Biochemist: This site sets a mixed chemical problem. Its helices show greasy and aromatic side chains, with basic and acidic groups set among them. A binder has to cover the grease without stranding a charge. The target is a bacterial Polymerase beta nucleotidyltransferase domain-containing protein, and the binder is a nanobody of 116 residues.

Target sequence: MKLGFKSIQEILSKHPQVLFSYLFGSFAKGKTHAASDLDIGVYVSENNEVKREALLDSIYNDLVKSKLPASLDLVDLRKLPSHVSYEIVAKGQILMCRDEKERIEFSCRVLREYFDMEYYRQRYYKKMMDRIEGGRFGHL

Starting nanobody, our first baseline: QVQLQESGGGLVQAGGSLRLSCAASGNTSSIIVMGWYRQAPGKEREFVAGILDEITVYADSVKGRFTISRDNAKNTVYLQMNSLKPEDTAVYYCAATPRYGDVTYWGQGTQVTVSS

Predicted structure:
Amino acid sequence: MKLGFKSIQEILSKHPQVLFSYLFGSFAKGKTHAASDLDIGVYVSENNEVKREALLDSIYNDLVKSKLPASLDLVDLRKLPSHVSYEIVAKGQILMCRDEKERIEFSCRVLREYFDMEYYRQRYYKKMMDRIEGGRFGHL
Amino acid sequence: QVQLQESGGGLVQAGGSLRLSCAASGNTSSIIVMGWYRQAPGKEREFVAGILDEITVYADSVKGRFTISRDNAKNTVYLQMNSLKPEDTAVYYCAATPRYGDVTYWGQGTQVTVSS
């Protein structure tokens, strides 16, 4: 039985360097199936990449000792491509947050990068679709 | 499909204010992100302001002067533009991004002209 991920939230809250965390993917959308992973992102205060990897390993070990509903996929929010970060911020759920200022600053950086690139990405998509519809397939 | 209709553009003197509105209609339940872009003559379309839930973001050139807000009940996003400058002259486009798919919906644009 899922209790709103309460034990996961409690474990994450006991790690003082975890500033905030998101549930994302199929579990955040409520559209799980047998092969679904439990996708969790954490943002930790540690700036050194090697130390962050060790910290994520410690968090991972604590989480898997609890009874999880699926295979855990634990990711470092500071190392994700911008399109993945956007999916987390826009479509994910906050699991815990001890530093709201940092969470909002992270979200602003992710969204700003998304908005800066979105016009060019959509312009390319539109040109591709216009060629398909306007060429030998799109004349009606 | 989603249709976007901008309103509120016009001619205003430098230092003045305008409020743009963008109403979304059609399959609006899937929209999660809304925003404003602008395009001055001879320039690329550029980001102005965007909103996701309570999180707002702004281009550096408008920060502190423009405010984006959203009325989810009306599926409408607003851009309050204060302390307008001639360089703000552009066609302003509303954009809406659905939760699923890669297509951003665009309005037809509304002209804002700031005279000195």

Structural biologist: Everything we discuss is computed. The structures are modelled, and the verdicts come from how a model scores each interface, not from a measurement.

Biochemist: Start with I32P, V57I and Y100V. In the baseline, I32 in CDR1 lies against target K91, V57 in CDR2 against C108, L111 and F115, and Y100 in CDR3 grazes K29 and K31. What happens?

Structural biologist: The design is predicted to bind far worse, so the baseline stands. The model finds no reliable placement for the new side chains, so the contacts can't say which substitution hurts. Proline restricts the backbone, which may disturb CDR1, but that is only an inference.

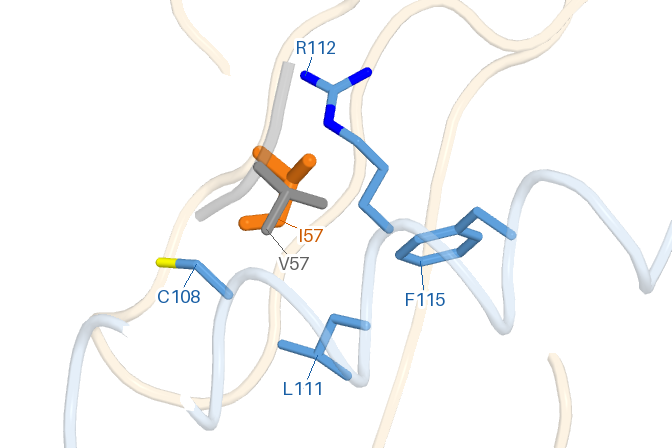
Close-up of V57I, with the old side chain gray, the new one orange and target residues C108, L111, R112 and F115 blue. Here and below, any dashes link polar atoms that lie close in one sampled model; the text goes by what most predictions agree on, which may be fewer bonds.

Biochemist: Next, L52W and A59W, both in CDR2. L52 sits on target V89, A90 and L111, while A59 only brushes R112. Does more aromatic surface help?

Structural biologist: Predicted affinity falls sharply, and the baseline is unchanged. Neither tryptophan is placed with confidence. Leucine already fills its greasy patch, so the much larger indole may simply not fit there, though A59W could share the blame.

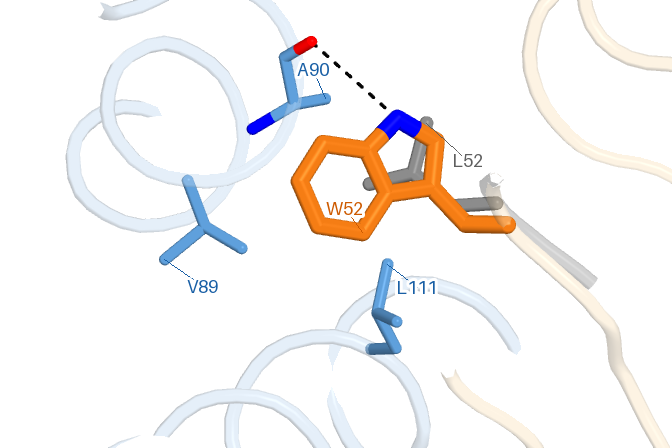
Close-up of L52W with target residues V89, A90 and L111.

Biochemist: Now CDR3: T97Y and D102W. T97 hydrogen-bonds to target Y114, and the backbone of D102 hydrogen-bonds to Q122.

Structural biologist: The modelled interaction gets stronger, a plain gain, and both substitutions enter the baseline. Y97 gives up the hydrogen bond but lies against Y114, F115 and E118. W102 keeps the backbone bond to Q122, which doesn't depend on its side chain. Added aromatic surface probably suits this region, but the pair can't be separated.

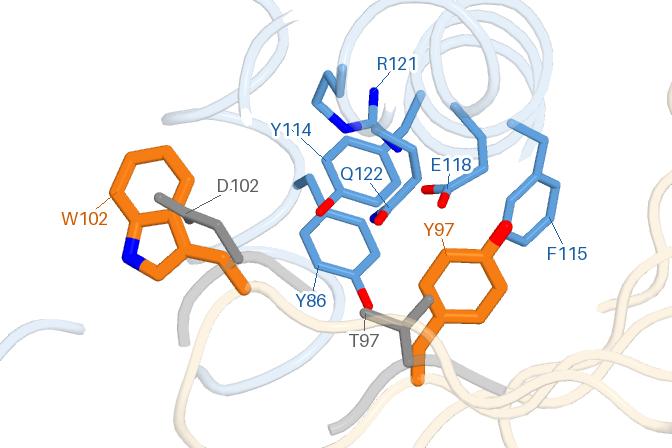
Close-up of T97Y and D102W with target residues Y86, Y114, F115, E118, R121 and Q122.

Biochemist: From that baseline, take A59E, Y97M and P98G. The first could put an acid near R112, and the other two alter CDR3.

Structural biologist: A large predicted loss, so none is kept. M97 still covers Y114, F115 and E118, and E59 finds no lasting partner. The notable change is beside P98G, where R99 loses its backbone hydrogen bond to target K91. Glycine is more flexible than proline and may loosen the loop, but this design doesn't isolate it.

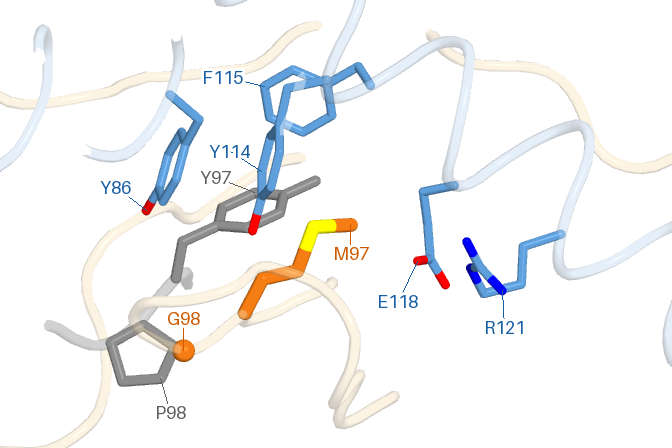
Close-up of Y97M and P98G with target residues Y86, Y114, F115, E118 and R121.

Biochemist: What about D53R, A59E and G101D? Neither D53 in CDR2 nor G101 in CDR3 has a steady partner on the target.

Structural biologist: Predicted binding is about level, so the baseline stays. Yet new contacts do form: the R53 side chain hydrogen-bonds to the backbone of V89 and A90, and E59 makes a salt bridge with R112. D101 finds nothing steady. The contacts don't explain why these additions bring no net benefit.

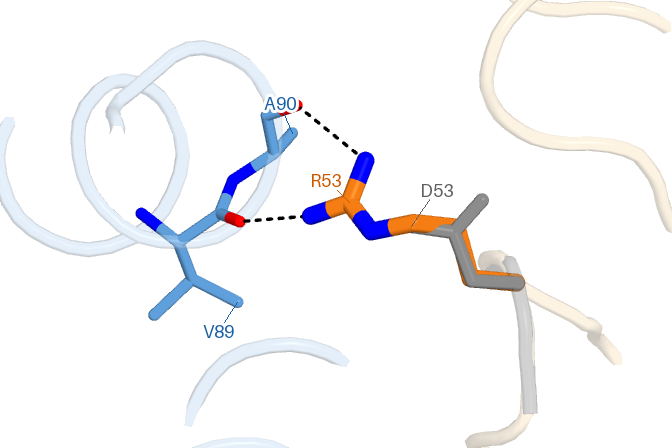
Close-up of D53R with target residues V89 and A90.

Biochemist: Then G50L, P98N and R99Y. G50, in CDR2, grazes F115, P98 grazes K91, and R99 holds K91 through its backbone.

Structural biologist: This one is predicted to diminish binding severely, and it is set aside. The new side chains have no dependable placement, so their contacts can't be read. Leucine for glycine adds bulk close to the target, one possible cause among three.

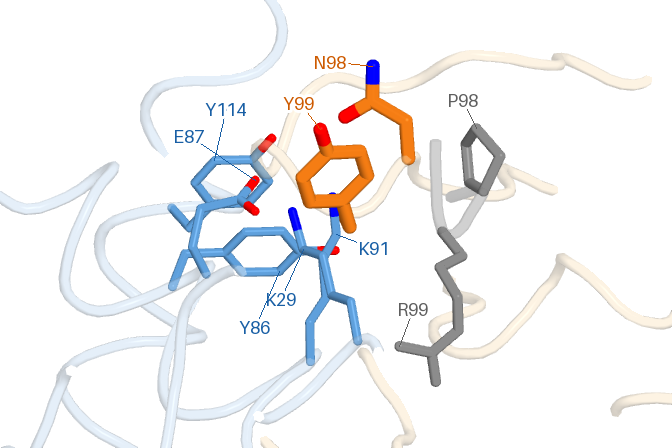
Close-up of R99Y and P98N, the variant laid onto the earlier design's pose, with target residues K29, Y86, E87, K91 and Y114.

Biochemist: Try P98G with G101D, leaving the rest of the baseline alone.

Structural biologist: A predicted loss, plain rather than drastic, so the baseline holds. G98 and D101 merely graze K91, and V57 trades contact with R112 for F115. G101D also sat in the design that came out level, which points some suspicion at P98G without proving it.

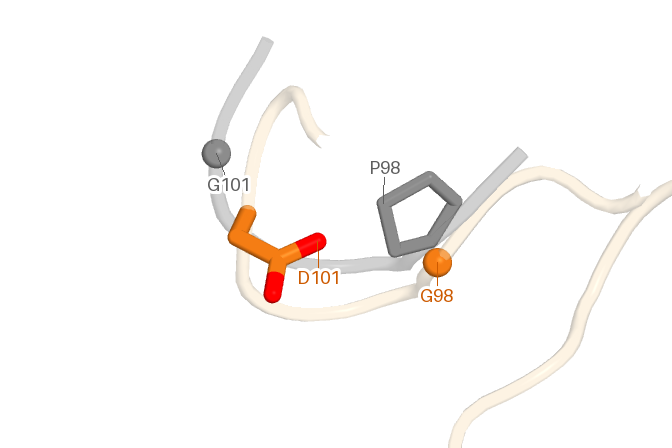
Close-up of P98G and G101D, with no target residue close enough to be drawn.

Biochemist: Now V33T, A59E and Y97M. V33, in CDR1, rests on target Y86 and F115.

Structural biologist: The design is predicted to bind better, and all three become part of the baseline. T33 keeps its contact with F115 and adds a hydrogen bond to Y86. M97 still covers Y114 and F115 but lets go of E118, while E59 just touches R112. A side chain both polar and partly greasy plausibly suits position 33. A59E and Y97M were also in the failed trio with P98G, so neither rules out a gain.

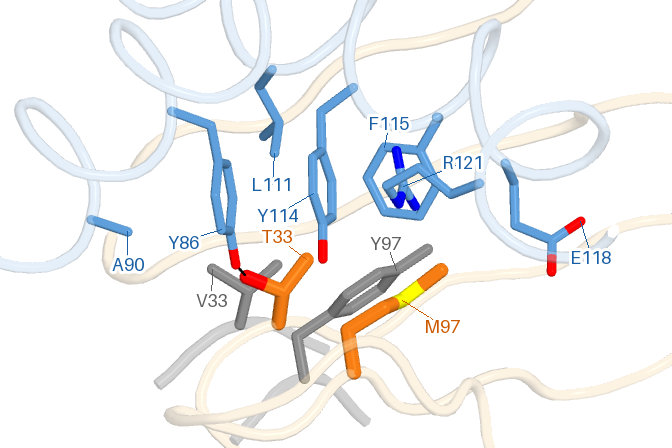
Close-up of Y97M and V33T with target residues Y86, A90, L111, Y114, F115, E118 and R121.

Biochemist: On this new baseline, D53R returns, paired with P98G.

Structural biologist: Predicted affinity falls, and neither is adopted. R53 again hydrogen-bonds to the backbone of V89 and A90, and also lies against A90. Elsewhere, V103 loses Y125 and W106 loses E118. P98G has now appeared in three designs, each predicted to be worse than its baseline, so proline looks preferable, though glycine was never tested alone.

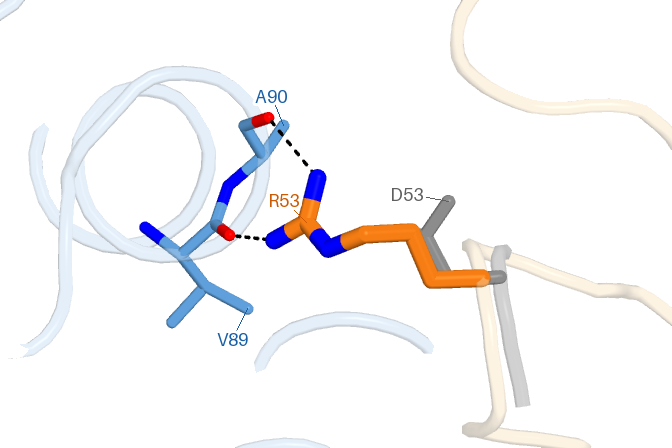
Close-up of D53R with target residues V89 and A90.

Biochemist: Consider T33N, M34F and G50S, two in CDR1 and one in CDR2.

Structural biologist: The modelled interaction becomes much weaker, so the baseline remains. N33 preserves both the hydrogen bond to Y86 and the contact with F115, so losing those can't be the reason. S50 gains contact with F115, but I55 loses I104 and C108, and V57 loses F115. That thinner greasy contact may matter; which substitution causes it is unclear.

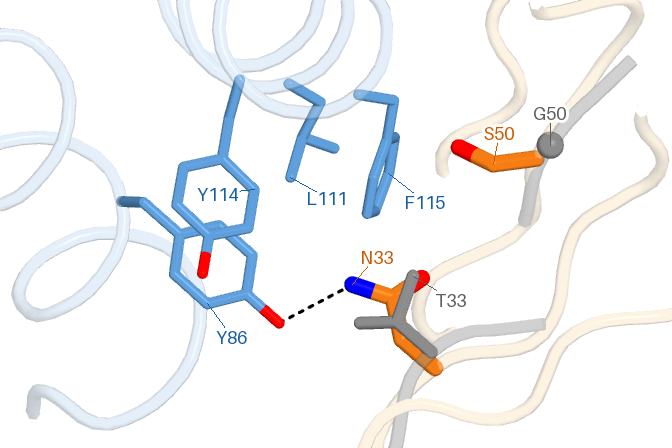
Close-up of T33N and G50S with target residues Y86, L111, Y114 and F115.

Biochemist: And T33S, G35S and T104V? T104, in CDR3, hydrogen-bonds to target E118.

Structural biologist: Another large predicted loss, with nothing carried forward. S33 keeps the bond to Y86 but, lacking threonine's methyl group, no longer covers F115. V104 still touches E118 and Q122 but cannot hydrogen-bond through its side chain. I55 also loses I104, S107 and C108. Any of these may contribute.

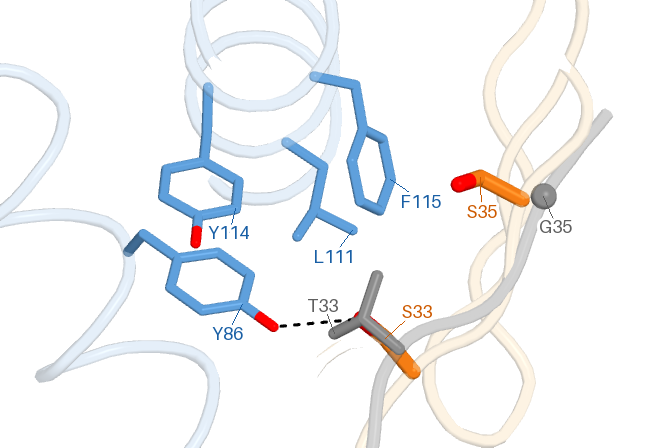
Close-up of T33S and G35S with target residues Y86, L111, Y114 and F115.

Biochemist: Next come I51L, L52Y and Y100K. I51 grazes L111 and F115, and Y100 lies near K29, K31 and K91.

Structural biologist: Predicted binding drops steeply, and the baseline is untouched. Y52 does gain hydrogen bonds to the backbone of V89 and A90, but it no longer covers V89's side chain. K100 places a positive charge close to target K31, and that repulsion is a reasonable suspect, not a proven cause.

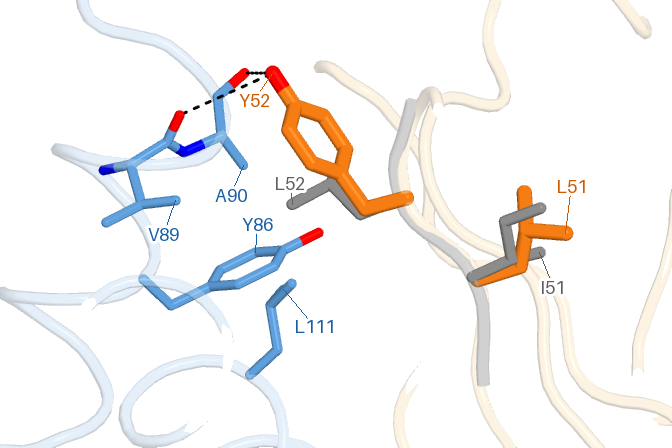
Close-up of L52Y and I51L with target residues Y86, V89, A90 and L111.

Biochemist: Position 100 again, with Y100D, alongside D53R and V103T. V103 rests on Y125.

Structural biologist: This set is predicted to boost binding, and all three join the baseline. R53 forms its familiar hydrogen bonds to the backbone of V89 and A90. D100 grazes K91 but also E87, and T103 gives up Y125 for a light touch on Q122. Nearby, G101 gains a backbone hydrogen bond to Y114, and W102 reaches H83. An acid may suit the lysines around position 100, though credit belongs to the set.

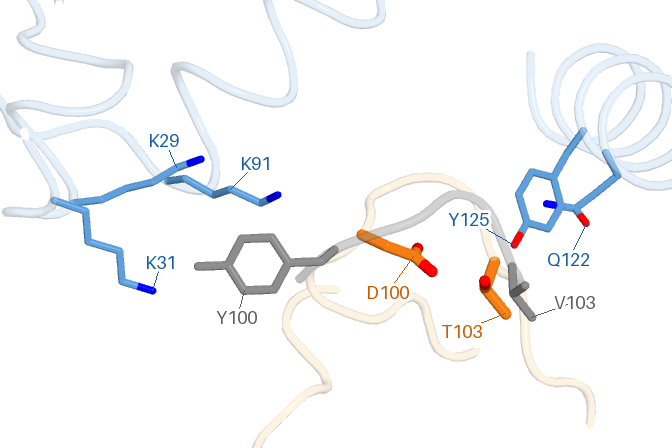
Close-up of Y100D and V103T with target residues K29, K31, K91, Q122 and Y125.

Biochemist: Back to CDR2, with G50S and L52P.

Structural biologist: A severe predicted loss, so the baseline stays put. Neither new residue is confidently placed. Proline offers less greasy reach than leucine and constrains the backbone, so it could harm both contact and loop shape, but G50S is a confounder.

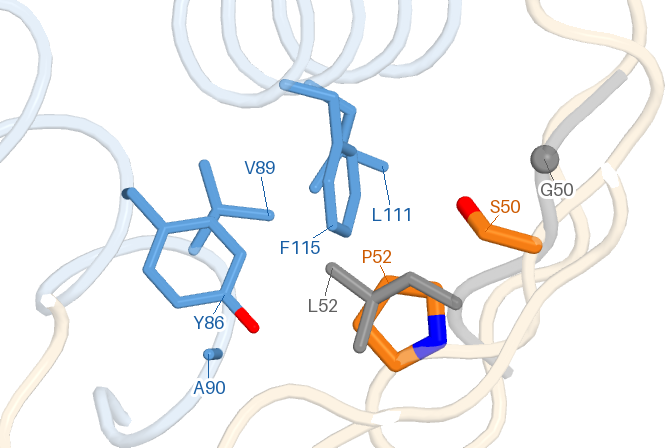
Close-up of L52P and G50S with target residues Y86, V89, A90, L111 and F115.

Biochemist: What of L52R, I55S and Y58M? I55 covers I104, S107, C108 and L111, and the backbone of Y58 hydrogen-bonds to R112.

Structural biologist: It is predicted to bind much worse, and the baseline survives. No trustworthy placement emerges. Two greasy residues facing a greasy patch become a charged one and a small polar one, which is a likely, if unseparated, reason.

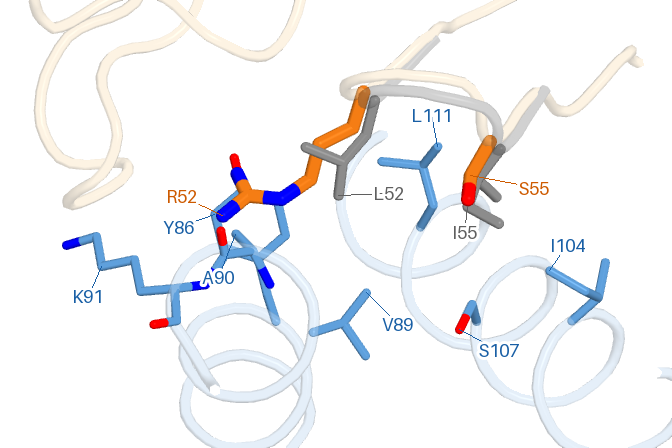
Close-up of L52R and I55S, the variant laid onto the earlier design's pose, with target residues Y86, V89, A90, K91, I104, S107 and L111.

Biochemist: Then a gentler change at 52: L52M, with G50Q.

Structural biologist: Predicted affinity still falls heavily, and neither is kept. The placement is again unreliable. Methionine is greasy too, so lost greasiness is a poor explanation; glutamine's bulk in place of glycine may be the larger problem.

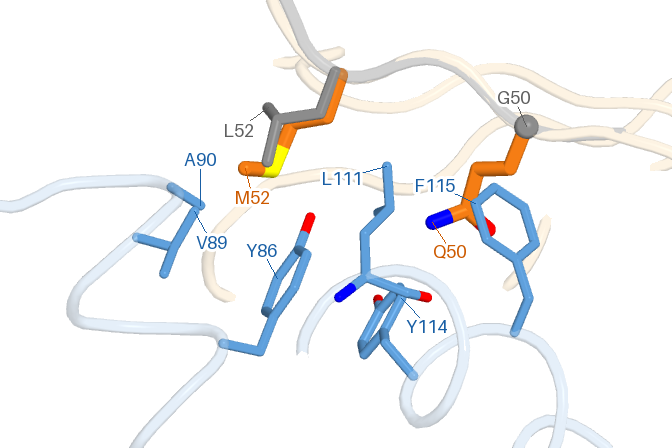
Close-up of L52M and G50Q, the variant laid onto the earlier design's pose, with target residues Y86, V89, A90, L111, Y114 and F115.

Biochemist: Finally, I32Y, I51W and T104R. I32 now only grazes Y86, A90 and K91.

Structural biologist: A large predicted loss, leaving the baseline as it was. Arginine near E118 might look attractive by charge, but the model places none of the three reliably. The contacts don't explain the result.

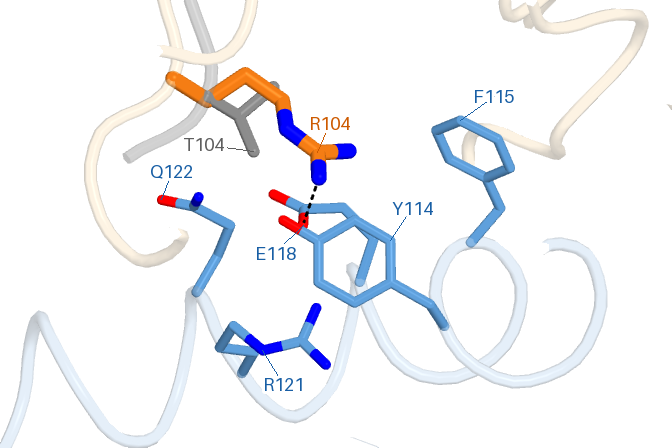
Close-up of T104R with target residues Y114, F115, E118, R121 and Q122.

Biochemist: So which design stands at the end?

Structural biologist: The one completed by D53R, Y100D and V103T, on top of V33T, A59E, Y97M and D102W. It is predicted to bind far better than the starting nanobody.

Best design: QVQLQESGGGLVQAGGSLRLSCAASGNTSSIITMGWYRQAPGKEREFVAGILREITVYEDSVKGRFTISRDNAKNTVYLQMNSLKPEDTAVYYCAAMPRDGWTTYWGQGTQVTVSS

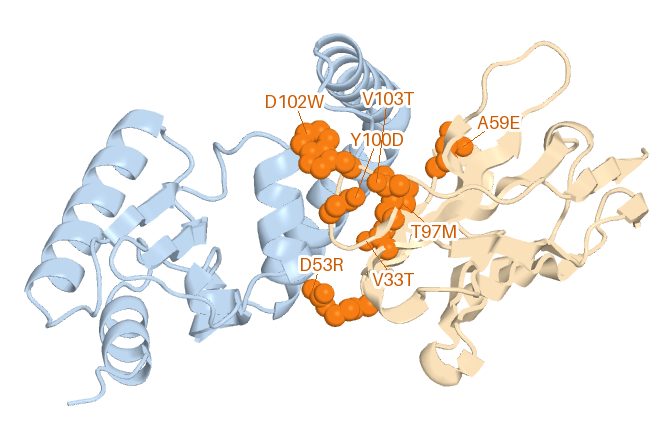
The whole final complex, with the target pale blue, the binder pale orange and the side chains that differ from the start shown as orange spheres.

Biochemist: What does this target want from a binder?

Structural biologist: The predictions favor a greasy CDR2 centre: L52 on V89, A90 and L111, with I55 and V57 extending over C108 and L111. Every replacement tried at 52 came with a large predicted loss, though always in company. At 33, threonine pairs a hydrogen bond to Y86 with cover for F115. In CDR3, M97 covers Y114 and F115, while W102 spans H83, R121, Y124 and Y125.

Biochemist: And the polar positions?

Structural biologist: E54 pairs with R103, T104 hydrogen-bonds to E118, and R53 reaches the backbone of V89 and A90. R53 appears in level, worse and better designs, so it is no guarantee. The predictions favor keeping G50 and P98, and avoiding lysine at 100, near the target's own lysines. Those cautions come from grouped substitutions, so each deserves a test alone.